Client: A tyrosine stands out from a helix at this site, offering both an aromatic face and a hydroxyl. It belongs to my target, a BolA family transcriptional regulator from Coxiellaceae: MLSFQKNRVMQIRKRLTEVFHPEKLIVLDESSHHINHVNEKKGHFSISITAEVFKNKDLVDCHRMVYDALHDLIKTDIHALSIRVKAS

The starting design is a 90-residue minibinder: NLLAAAAAAGKNLSPEELEERLLIQARTAADVARQAIEENGKPPSRITLPLGKIKGRRVRVTFTADQLKRMAESEEALMAIPRESLKKLQ

A model of the two together, with the target as the first chain:
Amino acid sequence: MLSFQKNRVMQIRKRLTEVFHPEKLIVLDESSHHINHVNEKKGHFSISITAEVFKNKDLVDCHRMVYDALHDLIKTDIHALSIRVKAS
Amino acid sequence: NLLAAAAAAGKNLSPEELEERLLIQARTAADVARQAIEENGKPPSRITLPLGKIKGRRVRVTFTADQLKRMAESEEALMAIPRESLKKLQ
Repeated sequence: MLSFQKNRVMQIRKRLTEVFHPEKLIVLDESSHHINHVNEKKGHFSISITAEVFKNKDLVDCHRMVYDALHDLIKTDIHALSIRVKAS
Repeated sequence: NLLAAAAAAGKNLSPEELEERLLIQARTAADVARQAIEENGKPPSRITLPLGKIKGRRVRVTFTADQLKRMAESEEALMAIPRESLKKLQ
């Protein structure tokens, strides 16, 4: 039923785990937040990531690192990302 | 192919590539602003991000605090503000 969306979430999780080795990682498909079918957020994903690699980097650089890691995935079925980044 | 990709990394951006990269940078800036507002109560004073080379010039885009706040709060502003910047580059 939601297997295609779960595949995208798992792809994002796998890539971010491989690249950042995060202490905490939450990836959510935001499309299900509009149950009444108004203003659906198809292809919208939220990411909250905490990793040591973000220490001593400014927020802009951290966000760019995450976007760069997902570059090829973003060009397909991902319409938008909402990202929160924290250093461990 | 890999050779074409490596050569393109050093070449001038096409108008289509410039627009694509500008929209990516705008979304990055908007996400940074949202997180900064949540954590600090205000956006960064400005964000400057690279776009690449156009006609042999290195090109950057700068978003002011007012622009960042509007982009963080409104999808319409997020789409409109980068288009204004694009006109200045052309």

Consultant: That tyrosine is the target's Y67. Every structure and outcome here is a computational prediction, not an assay result. The binder sets its second helix against the target's helical L59, V60, H63 and Y67 and the strand from S82 to V85, while its first strand meets the target's V60 and R64. Each design is compared with the parent, meaning the best design so far, and replacements are always in the binder.

Client: What does P50V do, in the first strand?

Consultant: Predicted binding is much weaker. The binder's P50 rests against the target's R64, but with valine no reliable complex emerges. Proline restricts the backbone, and valine may fail to hold the same local shape.

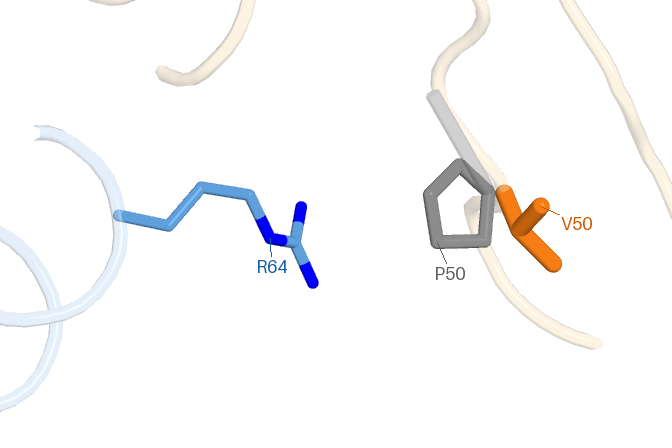
P50V is shown beside the target's R64, with the old side chain gray, the new one orange and target residues blue. In every panel, a dashed line is a polar contact in that particular model; a bond that most other predictions lack is treated as absent in the text.

Client: And V32Y, in the second helix?

Consultant: The modelled interface deteriorates sharply. V32 nestles among the target's L59, V60 and H63, whereas the tyrosine design has no dependable placement. The ring is probably too large for that space.

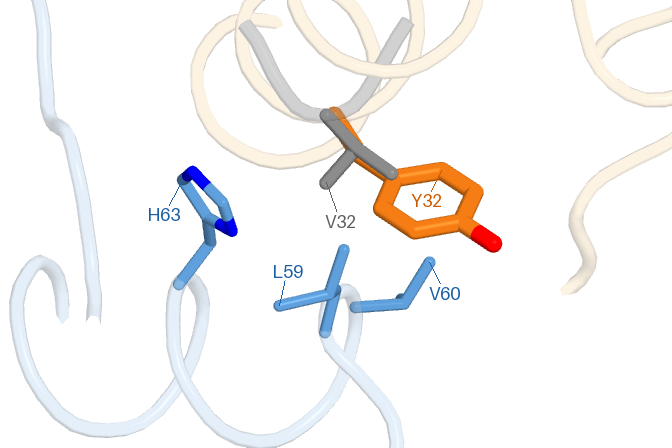
V32Y is shown with the target's L59, V60 and H63.

Client: Next door, what about D31W?

Consultant: Predicted binding is greatly reduced. D31 hydrogen-bonds to the target's Y67 and touches its S82, and with tryptophan the docking becomes uncertain. A bulky indole seems a poor substitute for a short polar group between the target's helix and strand.

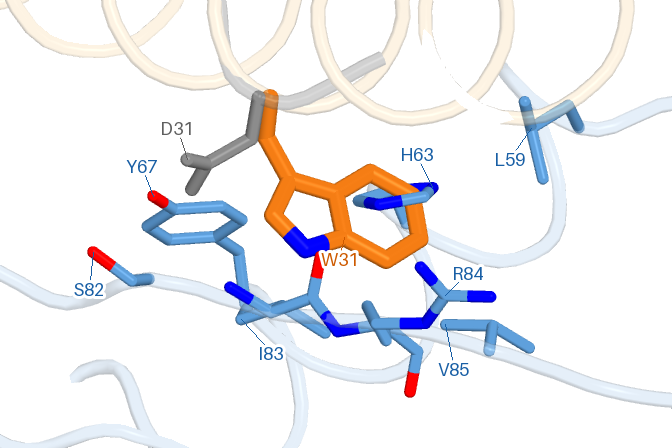
D31W is shown amid target residues including H63, Y67, S82 and I83.

Client: How does P50I fare?

Consultant: Predicted binding is far weaker, and no trustworthy pose replaces the one with proline against the target's R64. Valine and isoleucine both supply hydrocarbon surface, so what is missing is more likely the ring and its hold on the backbone.

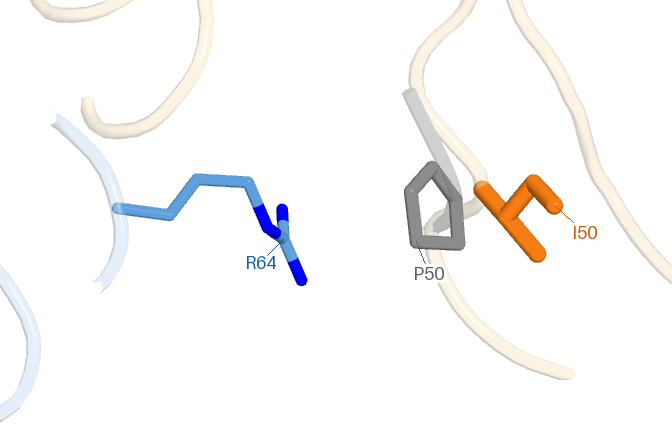
P50I is shown next to the target's R64.

Client: What happens with V32N?

Consultant: The modelled interface deteriorates badly, leaving the binder's position unresolved. Asparagine is close to valine in size, but would bring a polar amide against the target's nonpolar L59 and V60. Together with the tyrosine result, this suggests a need for something both compact and hydrophobic.

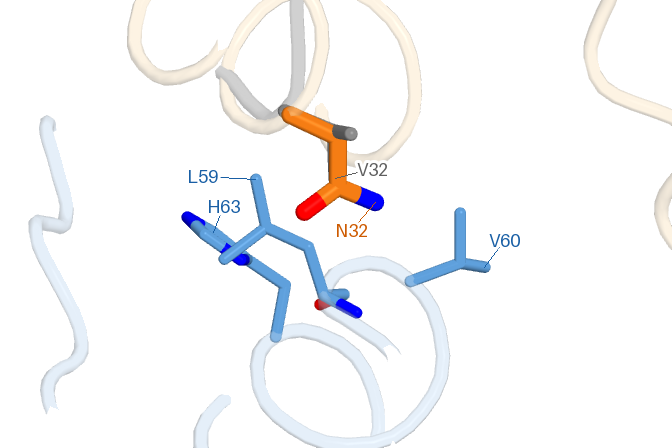
V32N is shown among the target's L59, V60 and H63.

Client: And L2P together with A8L, in the first helix?

Consultant: Predicted binding is improved, and this design becomes the parent. Neither position has a lasting contact with the target before or after, so the contacts do not explain the gain. Since the replacements come together, neither can be credited alone.

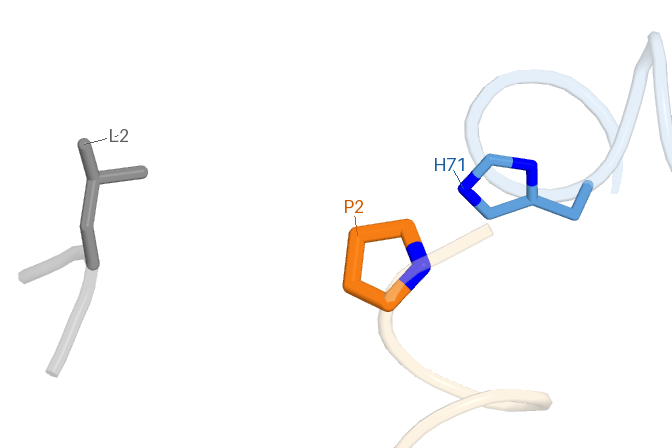
L2P is shown with the target's H71.

Client: Back in the second helix, what does A36F do?

Consultant: Predicted binding is weaker, so alanine stays. A36 only grazes the target's L59, while phenylalanine lies against it. Added hydrophobic contact is not automatically useful, and the ring may disturb the fit of its neighbors.

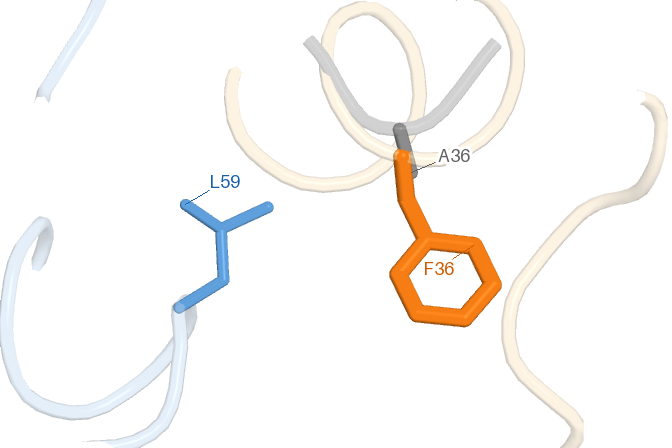
A36F is shown beside the target's L59.

Client: What about I24K, earlier in that helix?

Consultant: Predicted binding is heavily reduced. I24 just brushes the target's Y67 and I74, and the lysine design finds no convincing arrangement. Such light contacts hardly explain the size of the loss, though a charge may be unwelcome by these hydrophobic side chains or within the binder's own fold.

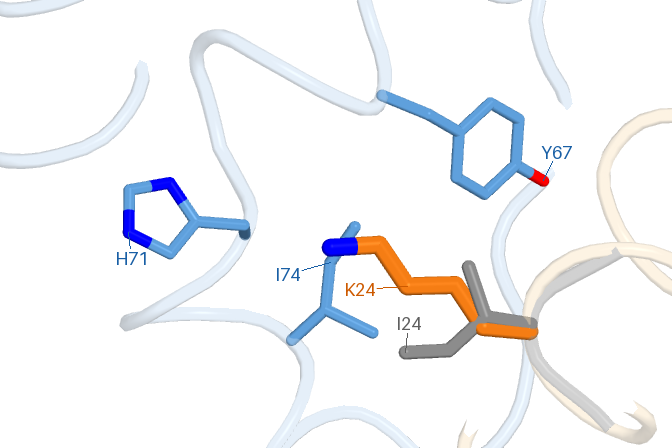
I24K is shown with the target's Y67, H71 and I74.

Client: How does D31N compare with the parent?

Consultant: The modelled interface improves, and N31 is carried forward. In the parent, D31 hydrogen-bonds to the target's Y67 and I83 backbone. Asparagine keeps both bonds and adds one to the target's L81 backbone. Its amide can donate as well as accept, which likely suits the exposed backbone of a strand better than a carboxylate does, without tryptophan's bulk. The binder's E39 also gains a salt bridge to the target's K86.

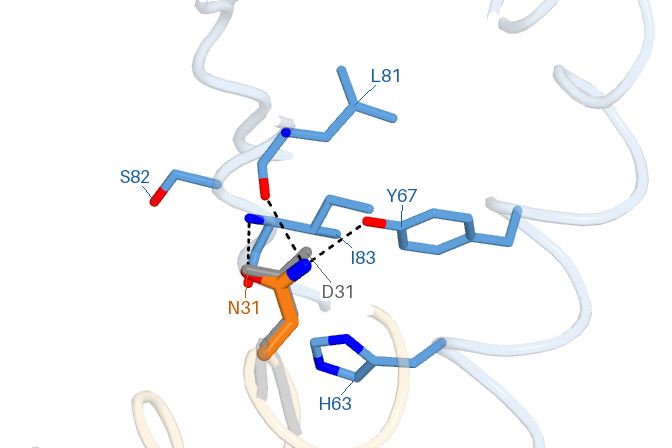
D31N is shown with the target's H63, Y67, L81, S82 and I83.

Client: And T28I, one turn away?

Consultant: Predicted binding is stronger, making this the new parent. T28 touches the target's H63 and R64, while isoleucine lies against R64 and Y67. A nonpolar side chain plausibly makes a better partner for the tyrosine ring and the hydrocarbon stem of the arginine. The gain comes even though the binder's E39 loses its salt bridge to the target's K86.

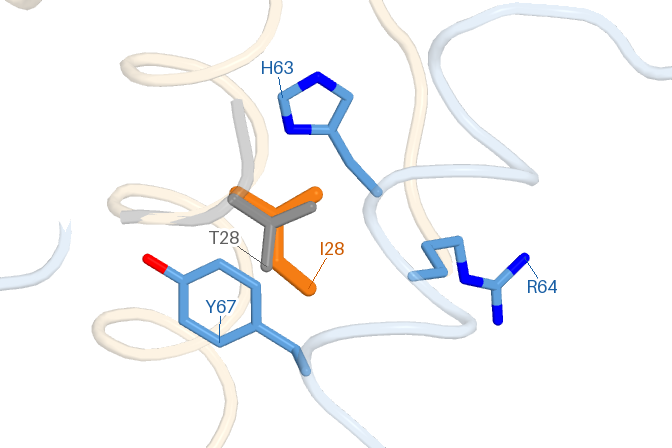
T28I is shown against the target's H63, R64 and Y67.

Client: What if N31Q and Q35N are made together?

Consultant: Predicted binding is much weaker, with no credible complex. In the parent, N31 bonds to the target's Y67 and the backbone of L81 and I83. The binder's Q35 bonds to the target's H63 and V85 backbone, and leans on its L59 and R84. Both amides survive the swap, but one reaches farther and the other less far. Hydrogen-bond geometry may suffer, though either replacement or both could be responsible.

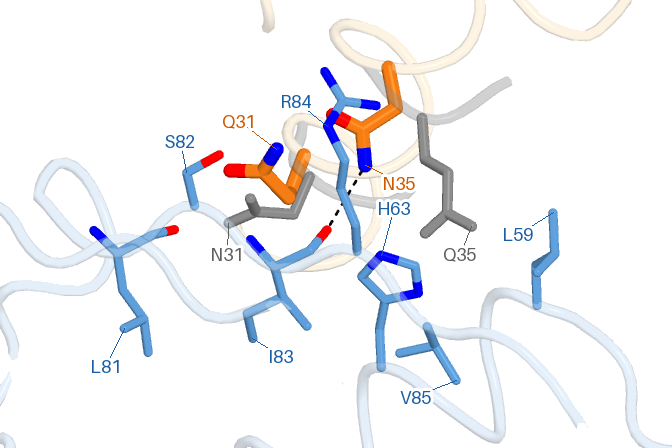
N31Q and Q35N are shown with the target's L59, H63 and L81 through V85.

Client: What does I28E give?

Consultant: The modelled interface deteriorates severely. The fit of I28 against the target's R64 and Y67 gives way to an uncertain pose. Glutamate could in principle pair with the arginine, but the order of isoleucine, then threonine, then glutamate suggests that this spot rewards nonpolar surface. The target's nearby D68 might also repel an acid.

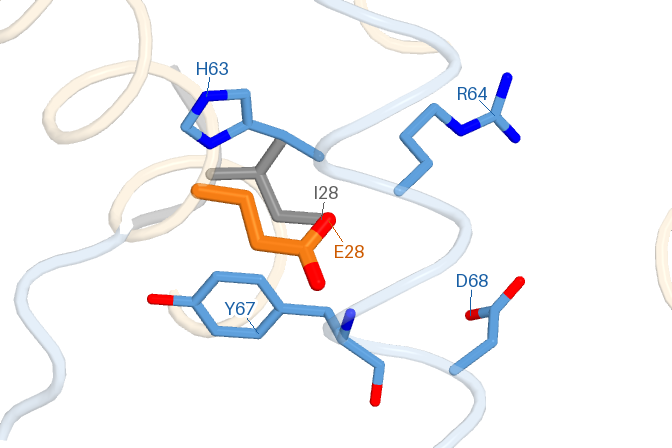
I28E is shown with the target's H63, R64, Y67 and D68.

Client: And its neighbor, with R27L?

Consultant: Predicted binding is essentially unchanged, so the parent keeps R27. Arginine and leucine both lie against the target's Y67, which suggests that the charge is dispensable here. Elsewhere, the binder's N31 picks up contact with the target's S82, and the binder's R34 comes close to the like-charged R84 of the target.

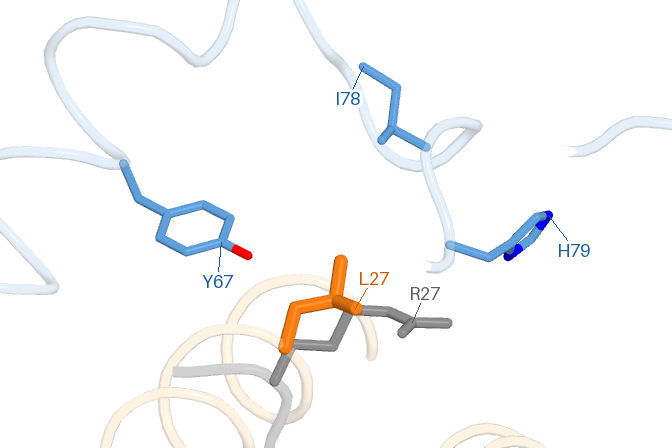
R27L is shown with the target's Y67, I78 and H79.

Client: Farther along the helix, what about E39Q?

Consultant: Predicted binding stays about level, and E39 remains. In this parent the glutamate only skims the target's K86, and glutamine has no persistent target contact. There appears to be little interaction to lose.

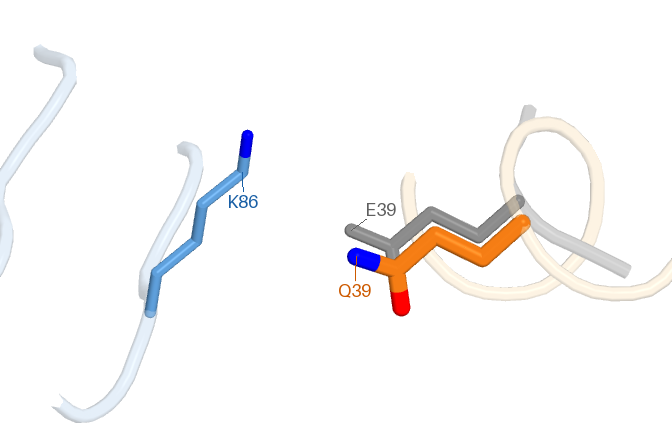
E39Q is shown near the target's K86.

Client: How does E38A turn out?

Consultant: Predicted binding is again about unchanged, and the parent stands. E38 lies along the target's R84 and forms a salt bridge with it, whereas alanine scarcely reaches it. An ion pair at the edge of an interface competes with water, which may be why it adds so little.

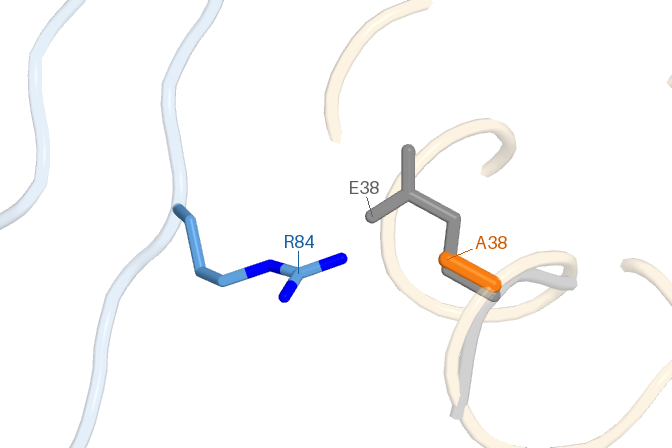
E38A is shown beside the target's R84.

Client: And Q35A?

Consultant: Predicted binding is drastically reduced, and the binder has no well-defined placement. Alanine cannot make the hydrogen bonds from Q35 to the target's H63 and V85 backbone, and offers less surface to its L59 and R84. This glutamine seems to be an anchor linking the target's helix and strand.

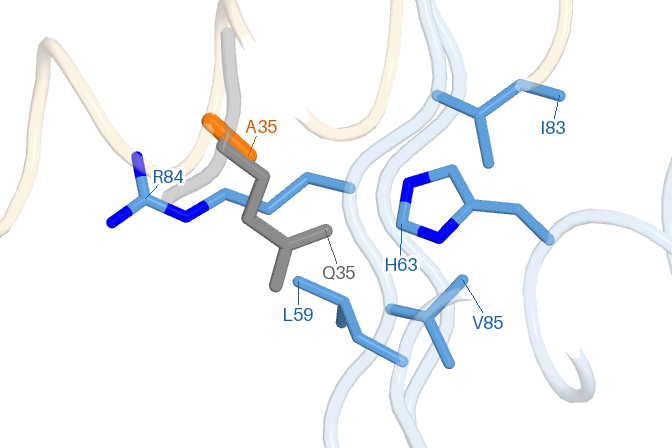
Q35A is shown with the target's L59, H63, I83, R84 and V85.

Client: In the first strand, what does L49A do?

Consultant: The modelled interface holds roughly steady, and L49 is retained. Leucine rests on the target's R64, which alanine only grazes. The binder's P50 also loses its contact with that arginine, while the backbone of the binder's T48 gains a hydrogen bond to it, perhaps compensating. This fits the idea that P50 matters more for shape than for contact.

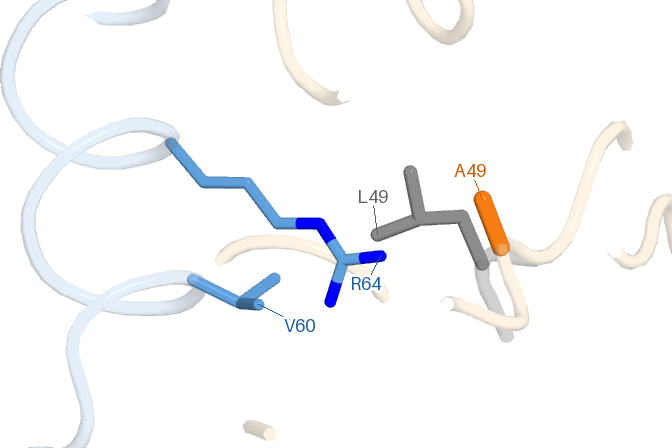
L49A is shown with the target's V60 and R64.

Client: What about Q35Y?

Consultant: Predicted binding is far weaker, without a reliable pose. Tyrosine can hydrogen-bond, but its rigid ring probably cannot reproduce glutamine's links to the target's H63 and V85 backbone. Both a smaller and a larger side chain fare poorly here, which points to the reach and chemistry of the amide.

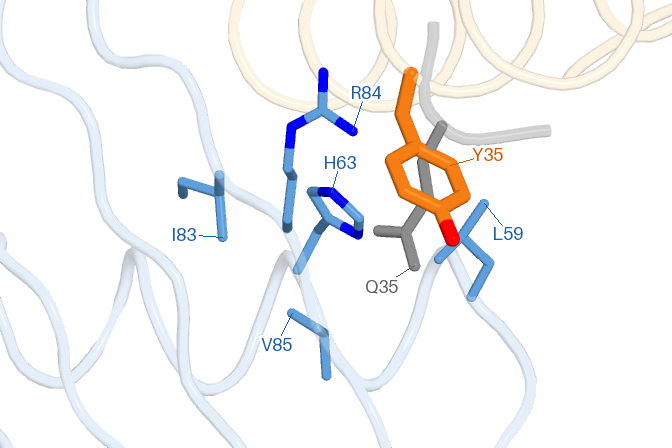
Q35Y is shown amid the target's L59, H63, I83, R84 and V85.

Client: Which design comes out best overall?

Consultant: The one carrying L2P, A8L, T28I and D31N. Its predicted binding is much stronger than that of the starting design, and its interface is modelled with confidence. Its sequence is: NPLAAAALAGKNLSPEELEERLLIQARIAANVARQAIEENGKPPSRITLPLGKIKGRRVRVTFTADQLKRMAESEEALMAIPRESLKKLQ

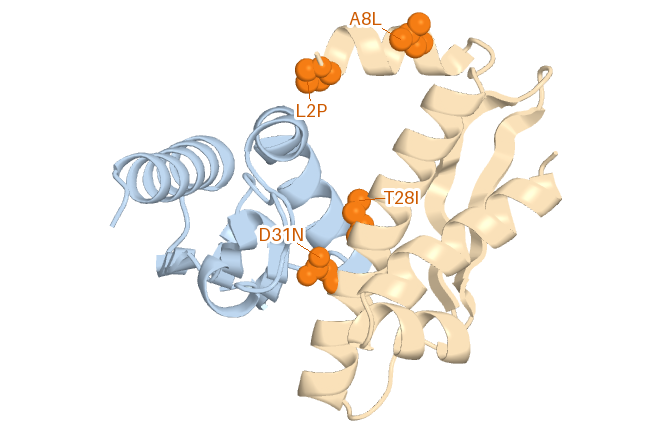
The final complex is shown with the target pale blue, the binder pale orange and the side chains that differ from the start as orange spheres.

Client: So what does this target want from a binder?

Consultant: The predictions favor a helix that presents two amides and two compact hydrophobic side chains. Asparagine at binder position 31 bonds to the target's Y67 and the backbone of L81 and I83, while glutamine at 35 bonds to its H63 and V85 backbone. Valine at 32 fits among the target's L59, V60 and H63, and isoleucine at 28 covers its R64 and Y67. The predictions also favor keeping the binder's I24, A36 and P50, along with P2 and L8 as a pair whose benefit is unexplained.

Binder positions 27, 38, 39 and 49 each tolerate the one replacement tried, so the outer salt bridges look optional. What the predictions disfavor is an aromatic ring at 31, 32, 35 or 36, lysine at 24, glutamate at 28, asparagine at 32, a branched side chain in place of P50, trimming Q35 to alanine, and swapping the lengths of the two amides.